The chemical problem at this site is a surface of mixed character. Exposed nonpolar side chains lie beside glycine-containing loops, where the target offers mostly backbone, so a binder has to cover the greasy parts without stranding the polar groups between them. The target is a Rho GDP dissociation inhibitor from the Candida/Lodderomyces clade, possibly a single domain of it, and the binder is an 86-residue helical minibinder. Every structure and binding outcome here is computed, and none comes from measurement.

Target sequence: MTSPHPDFIPYQNVLKVKGKEPVVFELEGRTEGVEVKIPGGAKYHTTLKFKVKNRKLENLRYKQVVKKGGVPIKTKEVDLGTREPSETEIYEADSPEDETPSGWLTRGTYYATTTYYEGDNELFSTQWTLEITK

Starting binder: SLAYRALLRRRMEIIDALFEIVEEKVPRKNRAQAVLEATGSKEAAREASGNEEDADETVEEVESSRRFVQTLYESVMQMMREEAAQ

Predicted structure:
Amino acid sequence: MTSPHPDFIPYQNVLKVKGKEPVVFELEGRTEGVEVKIPGGAKYHTTLKFKVKNRKLENLRYKQVVKKGGVPIKTKEVDLGTREPSETEIYEADSPEDETPSGWLTRGTYYATTTYYEGDNELFSTQWTLEITK
Amino acid sequence: SLAYRALLRRRMEIIDALFEIVEEKVPRKNRAQAVLEATGSKEAAREASGNEEDADETVEEVESSRRFVQTLYESVMQMMREEAAQ
């Protein structure tokens, strides 16, 4: 049992950068934050794959806050829906398309927190990093 | 809190310094472009921009960096406004 929550289990996050092959990040059982790399000025979106166990989860969503130097630069919120528990189903939700900033000042490491909610009830949060490259 | 307010002020000072750096780059890129158009020489244009490693960076990329610094500024300003409202 390595999941931070018994009922909501992130499984994979698929990074889709326009013009590039998708990158899959395995999430289930992971103890350390994901390290994501995206070129500056790139259009991208992600697909979160997740499992729901034990009970129905209502109005699932996540909120991401991305910071540079401790300063929030981007906040995203993505609806995940209301989902029945299943031993076999892997649910998916897409983020909106976004674009990374370009230029030398924007390159480097950003620190991000994703917080998962059922409605207004916080389930848990994860920390991860984004590297914006050339 | 006093510590949080001090942190916000320090971040604004850093952002102001970043603005100064970015604003200095724009005139250098414009000078380099003007020299290139006048002489046809990339070496002369590079010298006009200060002969720095940023010679490969486009005007568009410098403008993107400027907009990014503006985003940082607006975010810290919002945090300051929220702190002052407490």
């Amino acid at each position: 049992m390595t999941s931070p929550h018994p009922d909501f289990i992130p499984y994979q996050n698929v990074l889709k950068v326009k013009g590039k092959e998708p990158v899959v990040f395995e999430l289930e059982g992971r103890t350390e934050g994901v390290e994501v790399k995206i070129p500056g000025g790139a259009k991208y979106h992600t697909t979160l794959k997740f499992k729901v166990k034990n009970r129905k989860l209502e109005n699932l969503r996540y909120k991401q806050v991305v910071k540079k130097g401790g300063v929030p630069i981007k906040t995203k919120e993505v609806d995940l829906g209301t989902r029945e528990p299943s031993e076999t189903e892997i649910y998916e939700a897409d983020s909106p398309e976004d674009e990374t900033p370009s230029g030398w000042l924007t390159r480097g490491t950003y620190y991000a927190t994703t917080t998962y909610y059922e409605g207004d009830n916080e389930l848990f949060s994860t920390q991860w990093t984004l590297e914006i490259t050339k | 809190s006093l510590a949080y307010r001090a942190l916000l002020r320090r971040r604004m000072e850093i952002i102001d310094a970043l603005f100064e750096i970015v604003e200095e780059k724009v005139p250098r890129k414009n000078r380099a472009q003007a020299v290139l158009e006048a002489t046809g020489s990339k070496e002369a244009a590079r010298e006009a921009s200060g002969n720095e490693e940023d010679a490969d960076e486009t005007v568009e990329e410098v403008e993107s960096s400027r907009r990014f610094v503006q985003t940082l500024y607006e975010s810290v300003m919002q945090m300051m406004r929220e702190e002052a409202a407490q």

The site joins two patches on the target. One comprises strand residues K68, V71, P72, I73 and Y110, with the G69–G70 loop. The other runs from the P101–G103 loop into the helical W104, L105 and T106. The binder lays its third helix across both, with support from its first helix and from loop residue E57. Each mutant is compared with the baseline, the best design so far, and all edits are to the binder.

S64G/F68V is predicted to bind far more weakly than the baseline. In the third helix, S64 hydrogen-bonds to the side chain and backbone of target S102, while F68 lies against target K68, I73, T106 and Y110. Glycine removes the hydroxyl and valine shortens the reach, and the mutant has no reliable docked structure. Either edit could be responsible.

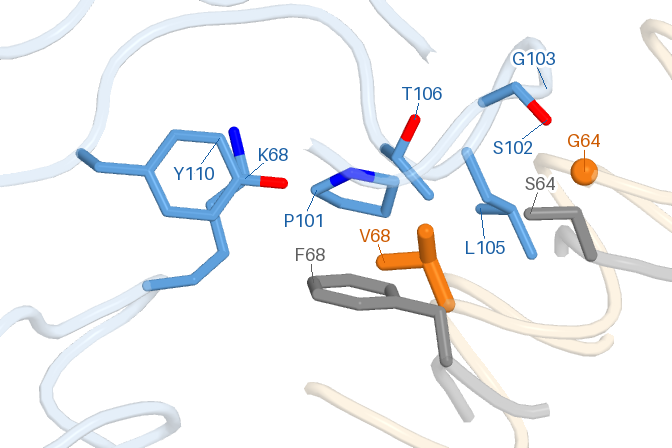
S64G/F68V laid onto the baseline pose near target K68, S102, T106 and Y110, with old side chains gray, new ones orange and target residues blue. Dashes in these pictures mark polar contacts in a single prediction; some don't hold up in repeat predictions, and the text doesn't count them.

The computed effect of E61F is strongly unfavorable for binding. E61, also in the third helix, rests against target G103, and with phenylalanine there the binder cannot be placed with confidence. A glycine presents little but backbone, which is plausibly a poor partner for a bulky, nonpolar ring.

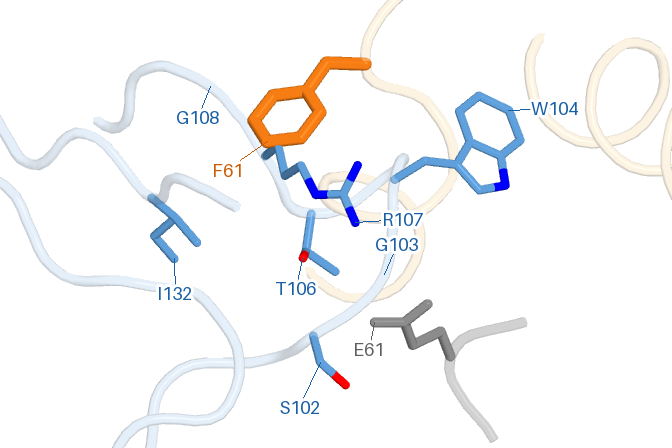
E61F on the baseline pose, near target S102, G103, W104 and R107.

After E61Y, the binder is expected to hold the target much more loosely. No dependable arrangement replaces the glutamate's contact with target G103. Adding a hydroxyl to the ring evidently does not make it a substitute for the carboxylate.

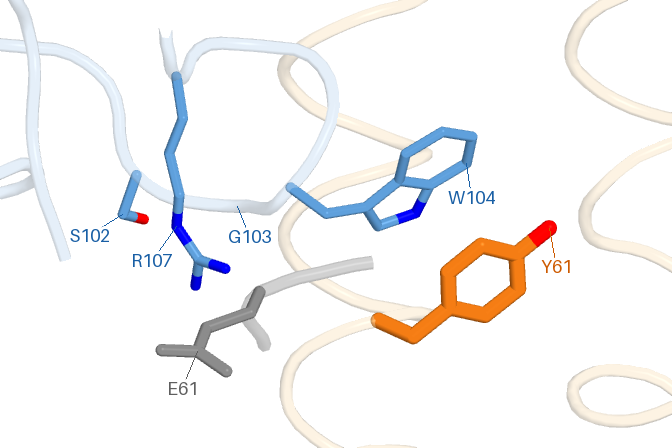
E61Y on the baseline pose, beside target S102, G103, W104 and R107.

Once E61L is made, the modelled interaction is badly undermined. Leucine is close to glutamate in size, yet the binder again finds no settled position at target G103. This suggests that the loss of charge or polarity matters, beyond any problem of aromatic bulk.

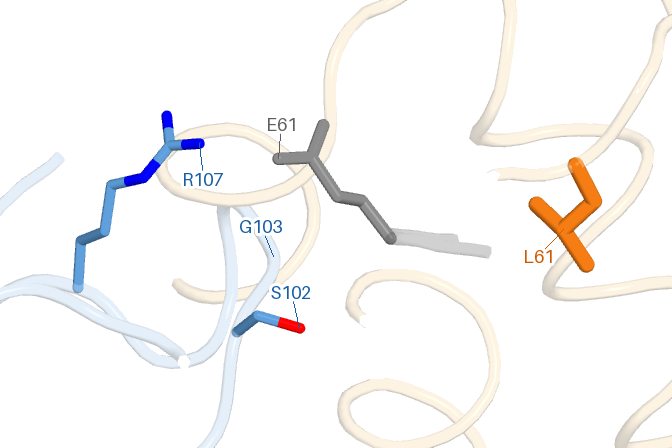
E61L on the baseline pose, with target S102, G103 and R107.

Against the baseline, E61K is far weaker in prediction. Lysine keeps a flexible, charged side chain in the place next to target G103 but reverses the sign, and the docking becomes uncertain. The simplest reading of these substitutions is that position 61 prefers an acid.

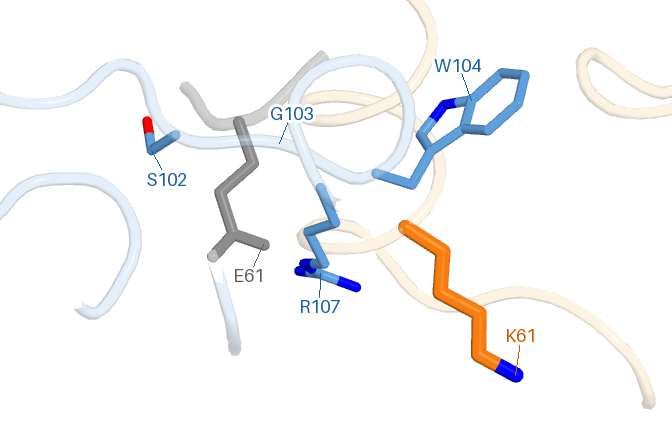
E61K on the baseline pose, near target S102, G103, W104 and R107.

F68I has a strongly unfavorable predicted effect. The phenyl ring spans target K68, I73, T106 and Y110, linking the two patches, whereas the isoleucine mutant yields no trustworthy complex. Hydrophobicity alone seems insufficient: like valine, isoleucine is beta-branched and lacks the ring's reach and flat face.

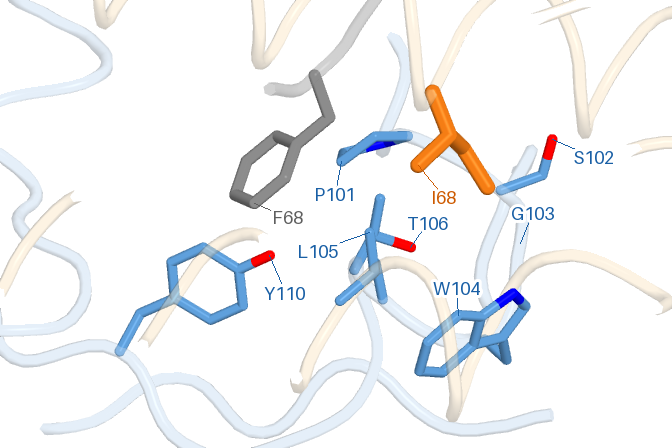
F68I on the baseline pose, among target P101, L105, T106 and Y110.

With V76I, the binder's computed hold on the target is much looser. V76 in the third helix touches target V71, and a single added methylene leaves the binding mode unresolved. The fit may be tight, but the contacts do not explain so large a response.

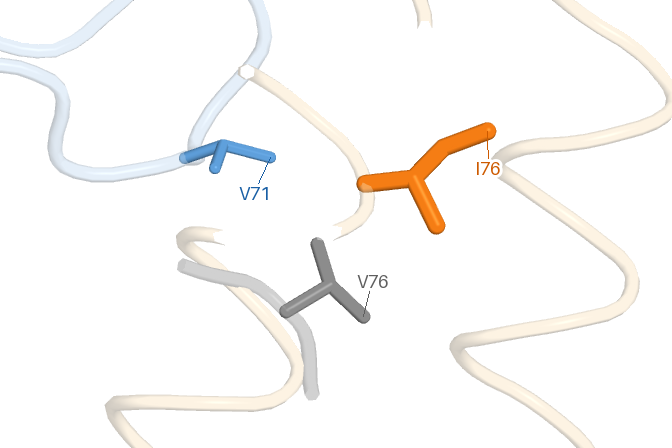
V76I on the baseline pose, next to target V71.

E57L/S64H is predicted to undermine the interaction severely. Binder E57 hydrogen-bonds to target W104 and leans against it, and S64 sits close against target S102. Leucine cannot make the former bond, and histidine may be too large for the serine's place. No convincing complex emerges, and the two effects cannot be separated.

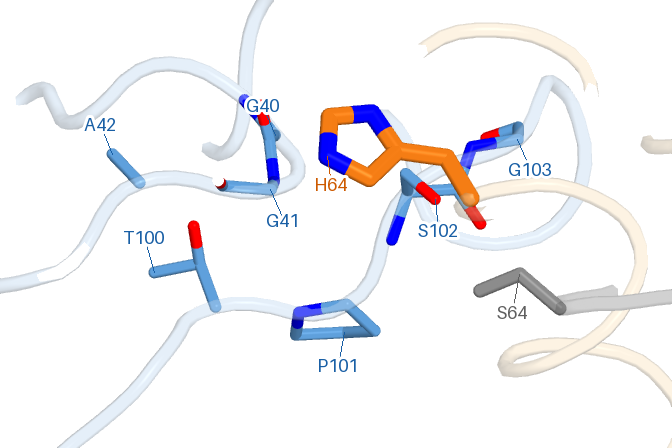
S64H, from the E57L/S64H mutant, on the baseline pose near target P101, S102 and G103.

S75G and the baseline are about equivalent in predicted binding. S75 in the third helix donates a hydrogen bond to the backbone of target P72, while glycine only grazes V71 and P72. That bond therefore appears dispensable. With no gain, the baseline keeps its serine.

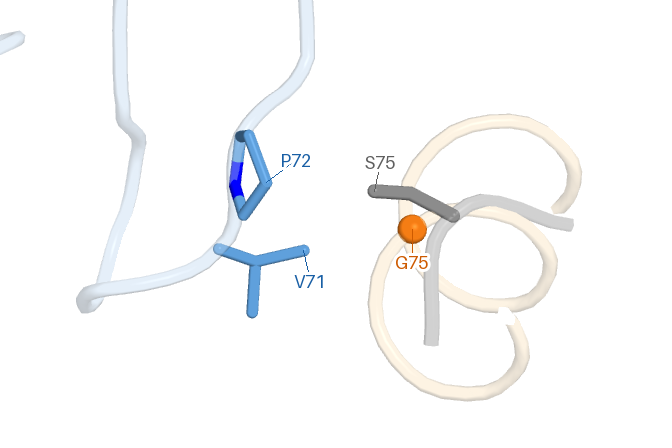
S75G beside target V71 and P72.

The modelled effect of S75I is heavily unfavorable. The bond to target P72 is again impossible, but this time the whole placement becomes doubtful. Since glycine manages without the bond, the likelier cause is a branched side chain crowding a close approach to the target strand.

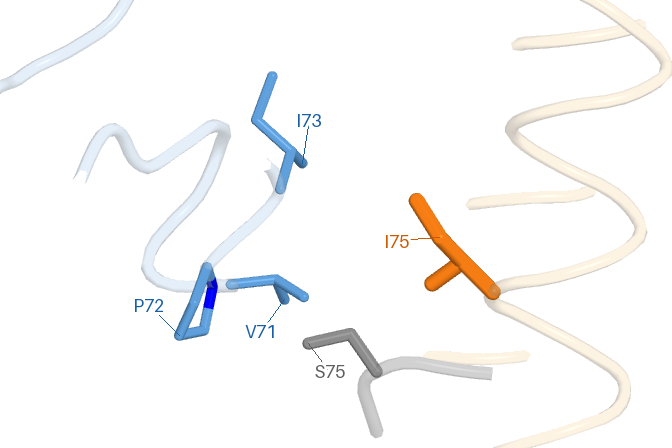
S75I on the baseline pose, against target V71, P72 and I73.

After R11L, the binder is predicted to hold the target more tightly. In the first helix, R11 hydrogen-bonds to the backbone of target G69 and lies along G70 and V71. Leucine keeps only the V71 contact. A compact nonpolar partner may suit that valine better than a long, charged chain that is costly to immobilize and strip of water. R11L joins the baseline.

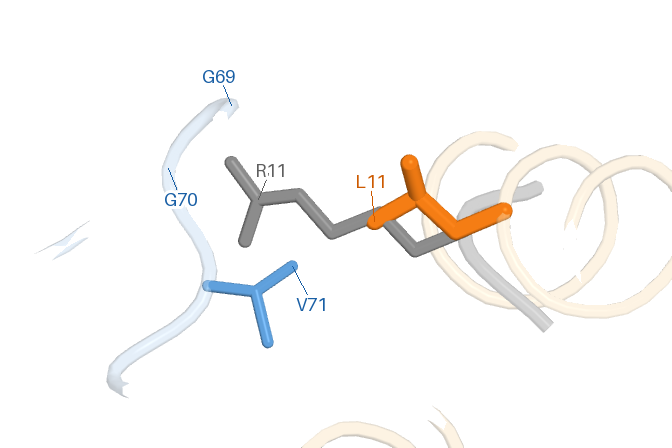
R11L beside target G69, G70 and V71.

Once L72D/S75G is made, the computed interaction is largely lost. L72 in the third helix covers target V71, S75 bonds to the P72 backbone, and the mutant has no well-defined docking. S75G alone was neutral on the earlier baseline, so suspicion falls on the aspartate, which would press a charge against a nonpolar side chain.

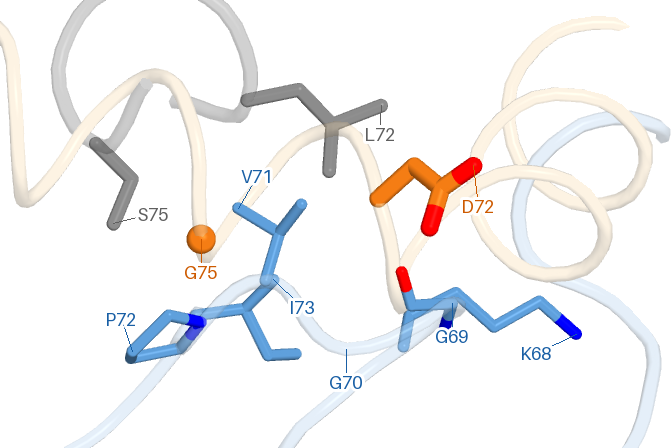
L72D/S75G on the baseline pose, near target V71, P72 and I73.

Compared with the baseline, E57R is expected to be far weaker. The loop glutamate hydrogen-bonds to target W104, and with arginine no credible pose is found. Swapping an acceptor for a positively charged donor probably removes the partner that W104 needs.

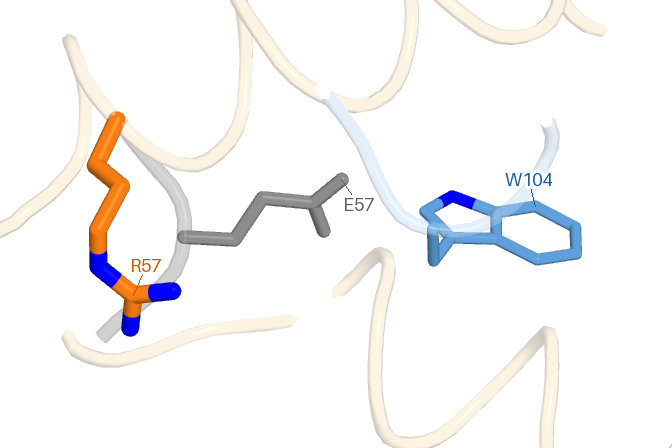
E57R on the baseline pose, beside target W104.

S65E has a favorable predicted effect on binding. Serine at this third-helix position merely touches target L105. Glutamate contacts both G103 and L105 and hydrogen-bonds to the backbone of W104 and L105. Those residues begin a short helix, where free amide NH groups typically welcome a carboxylate, so the gain probably comes from capping it. Elsewhere, binder E61, F68 and L72 pick up contacts with target G103, P101 and I73 respectively, while binder I21 leaves W104. S65E is carried forward alongside R11L.

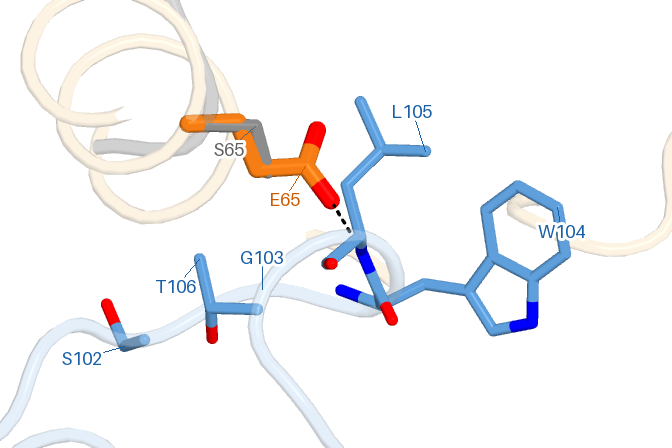
S65E with target G103, W104 and L105.

After T71V/S75L, the modelled grip on the target is much looser. Binder T71, in the third helix, rests on target I73, and S75 bonds to the P72 backbone. Both become nonpolar, and the complex can no longer be placed reliably. Crowding at position 75 would agree with S75I, although T71V is not tested alone and may contribute.

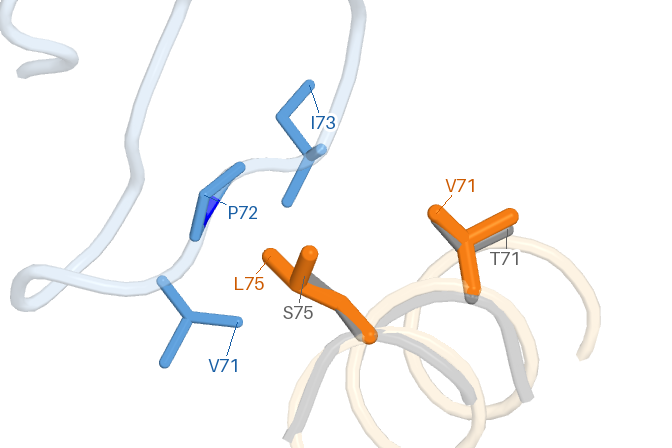
T71V/S75L on the baseline pose, along target V71, P72 and I73.

With S49D/E61D in place, the predicted interaction is strengthened. Position 49, in the second helix, has no persistent target contact before or after. D61 keeps the contact with target G103 and adds a hydrogen bond to S102, while binder S64 gives up its bond to the S102 side chain and F68 loses P101. The shorter acid fits the preference inferred at position 61, but an indirect contribution from S49D cannot be excluded. Both edits enter the baseline.

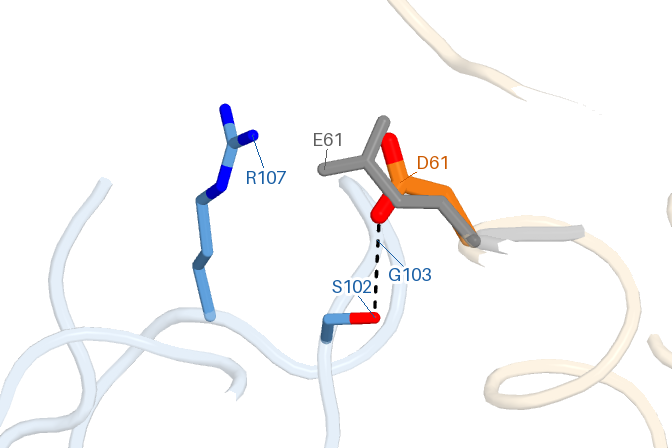
E61D, from the S49D/E61D mutant, near target S102, G103 and R107.

E57W/L72W is far weaker than the baseline in prediction. E57 here lies against target W104 and bonds to its backbone, while L72 fits against target V71 and I73. With tryptophan at both positions, the binding geometry is uncertain. Loss of the carboxylate and excess bulk at position 72 are both plausible causes, and neither is isolated.

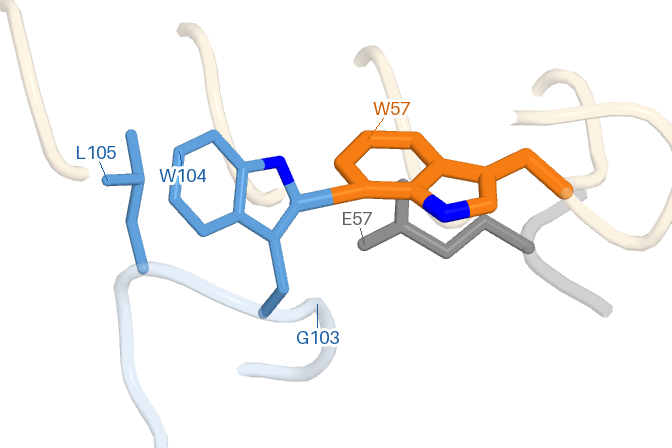
E57W, from the E57W/L72W mutant, near target G103, W104 and L105.

The best design overall carries R11L/S49D/E61D/S65E. It is predicted to bind far better than the starting binder, and its interface is modelled with confidence.

Final binder: SLAYRALLRRLMEIIDALFEIVEEKVPRKNRAQAVLEATGSKEAAREADGNEEDADETVEDVESERRFVQTLYESVMQMMREEAAQ

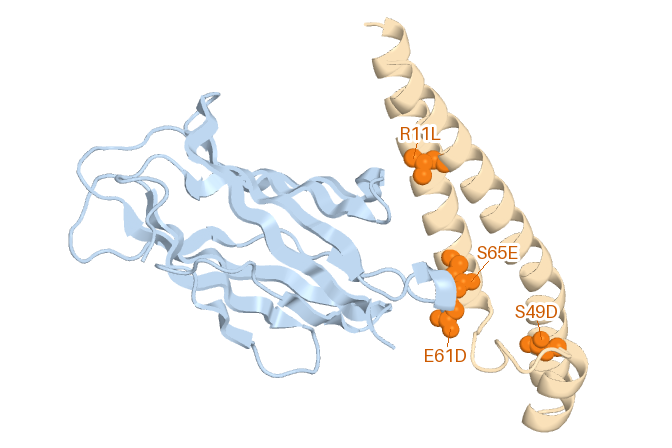
The final complex, with the target pale blue, the binder pale orange and the side chains that differ from the start as orange spheres.

The predictions favor a binder that meets each patch with its own chemistry. Along target S102–L105 they favor acids: E57 at W104, D61 at S102 and G103, and E65 at the backbone of W104 and L105. S64 stays against S102, though it was only ever changed in pairs. Between the patches, F68 provides an aromatic ring that reaches target K68, I73, T106 and Y110. Around target V71 and I73, the preference is for modest nonpolar side chains, namely L11, L72 and V76, with T71 alongside and a small residue at position 75 next to target P72.

The same predictions argue against positive charge at binder positions 57 and 61, nonpolar or aromatic groups at 61, beta-branched replacements for F68, and added bulk at 75 or 76. Less directly, they discourage a charge at 72. Hydrogen bonds to the backbone of target G69 and P72 appear expendable, whereas those at the start of the W104 helix look worth building around.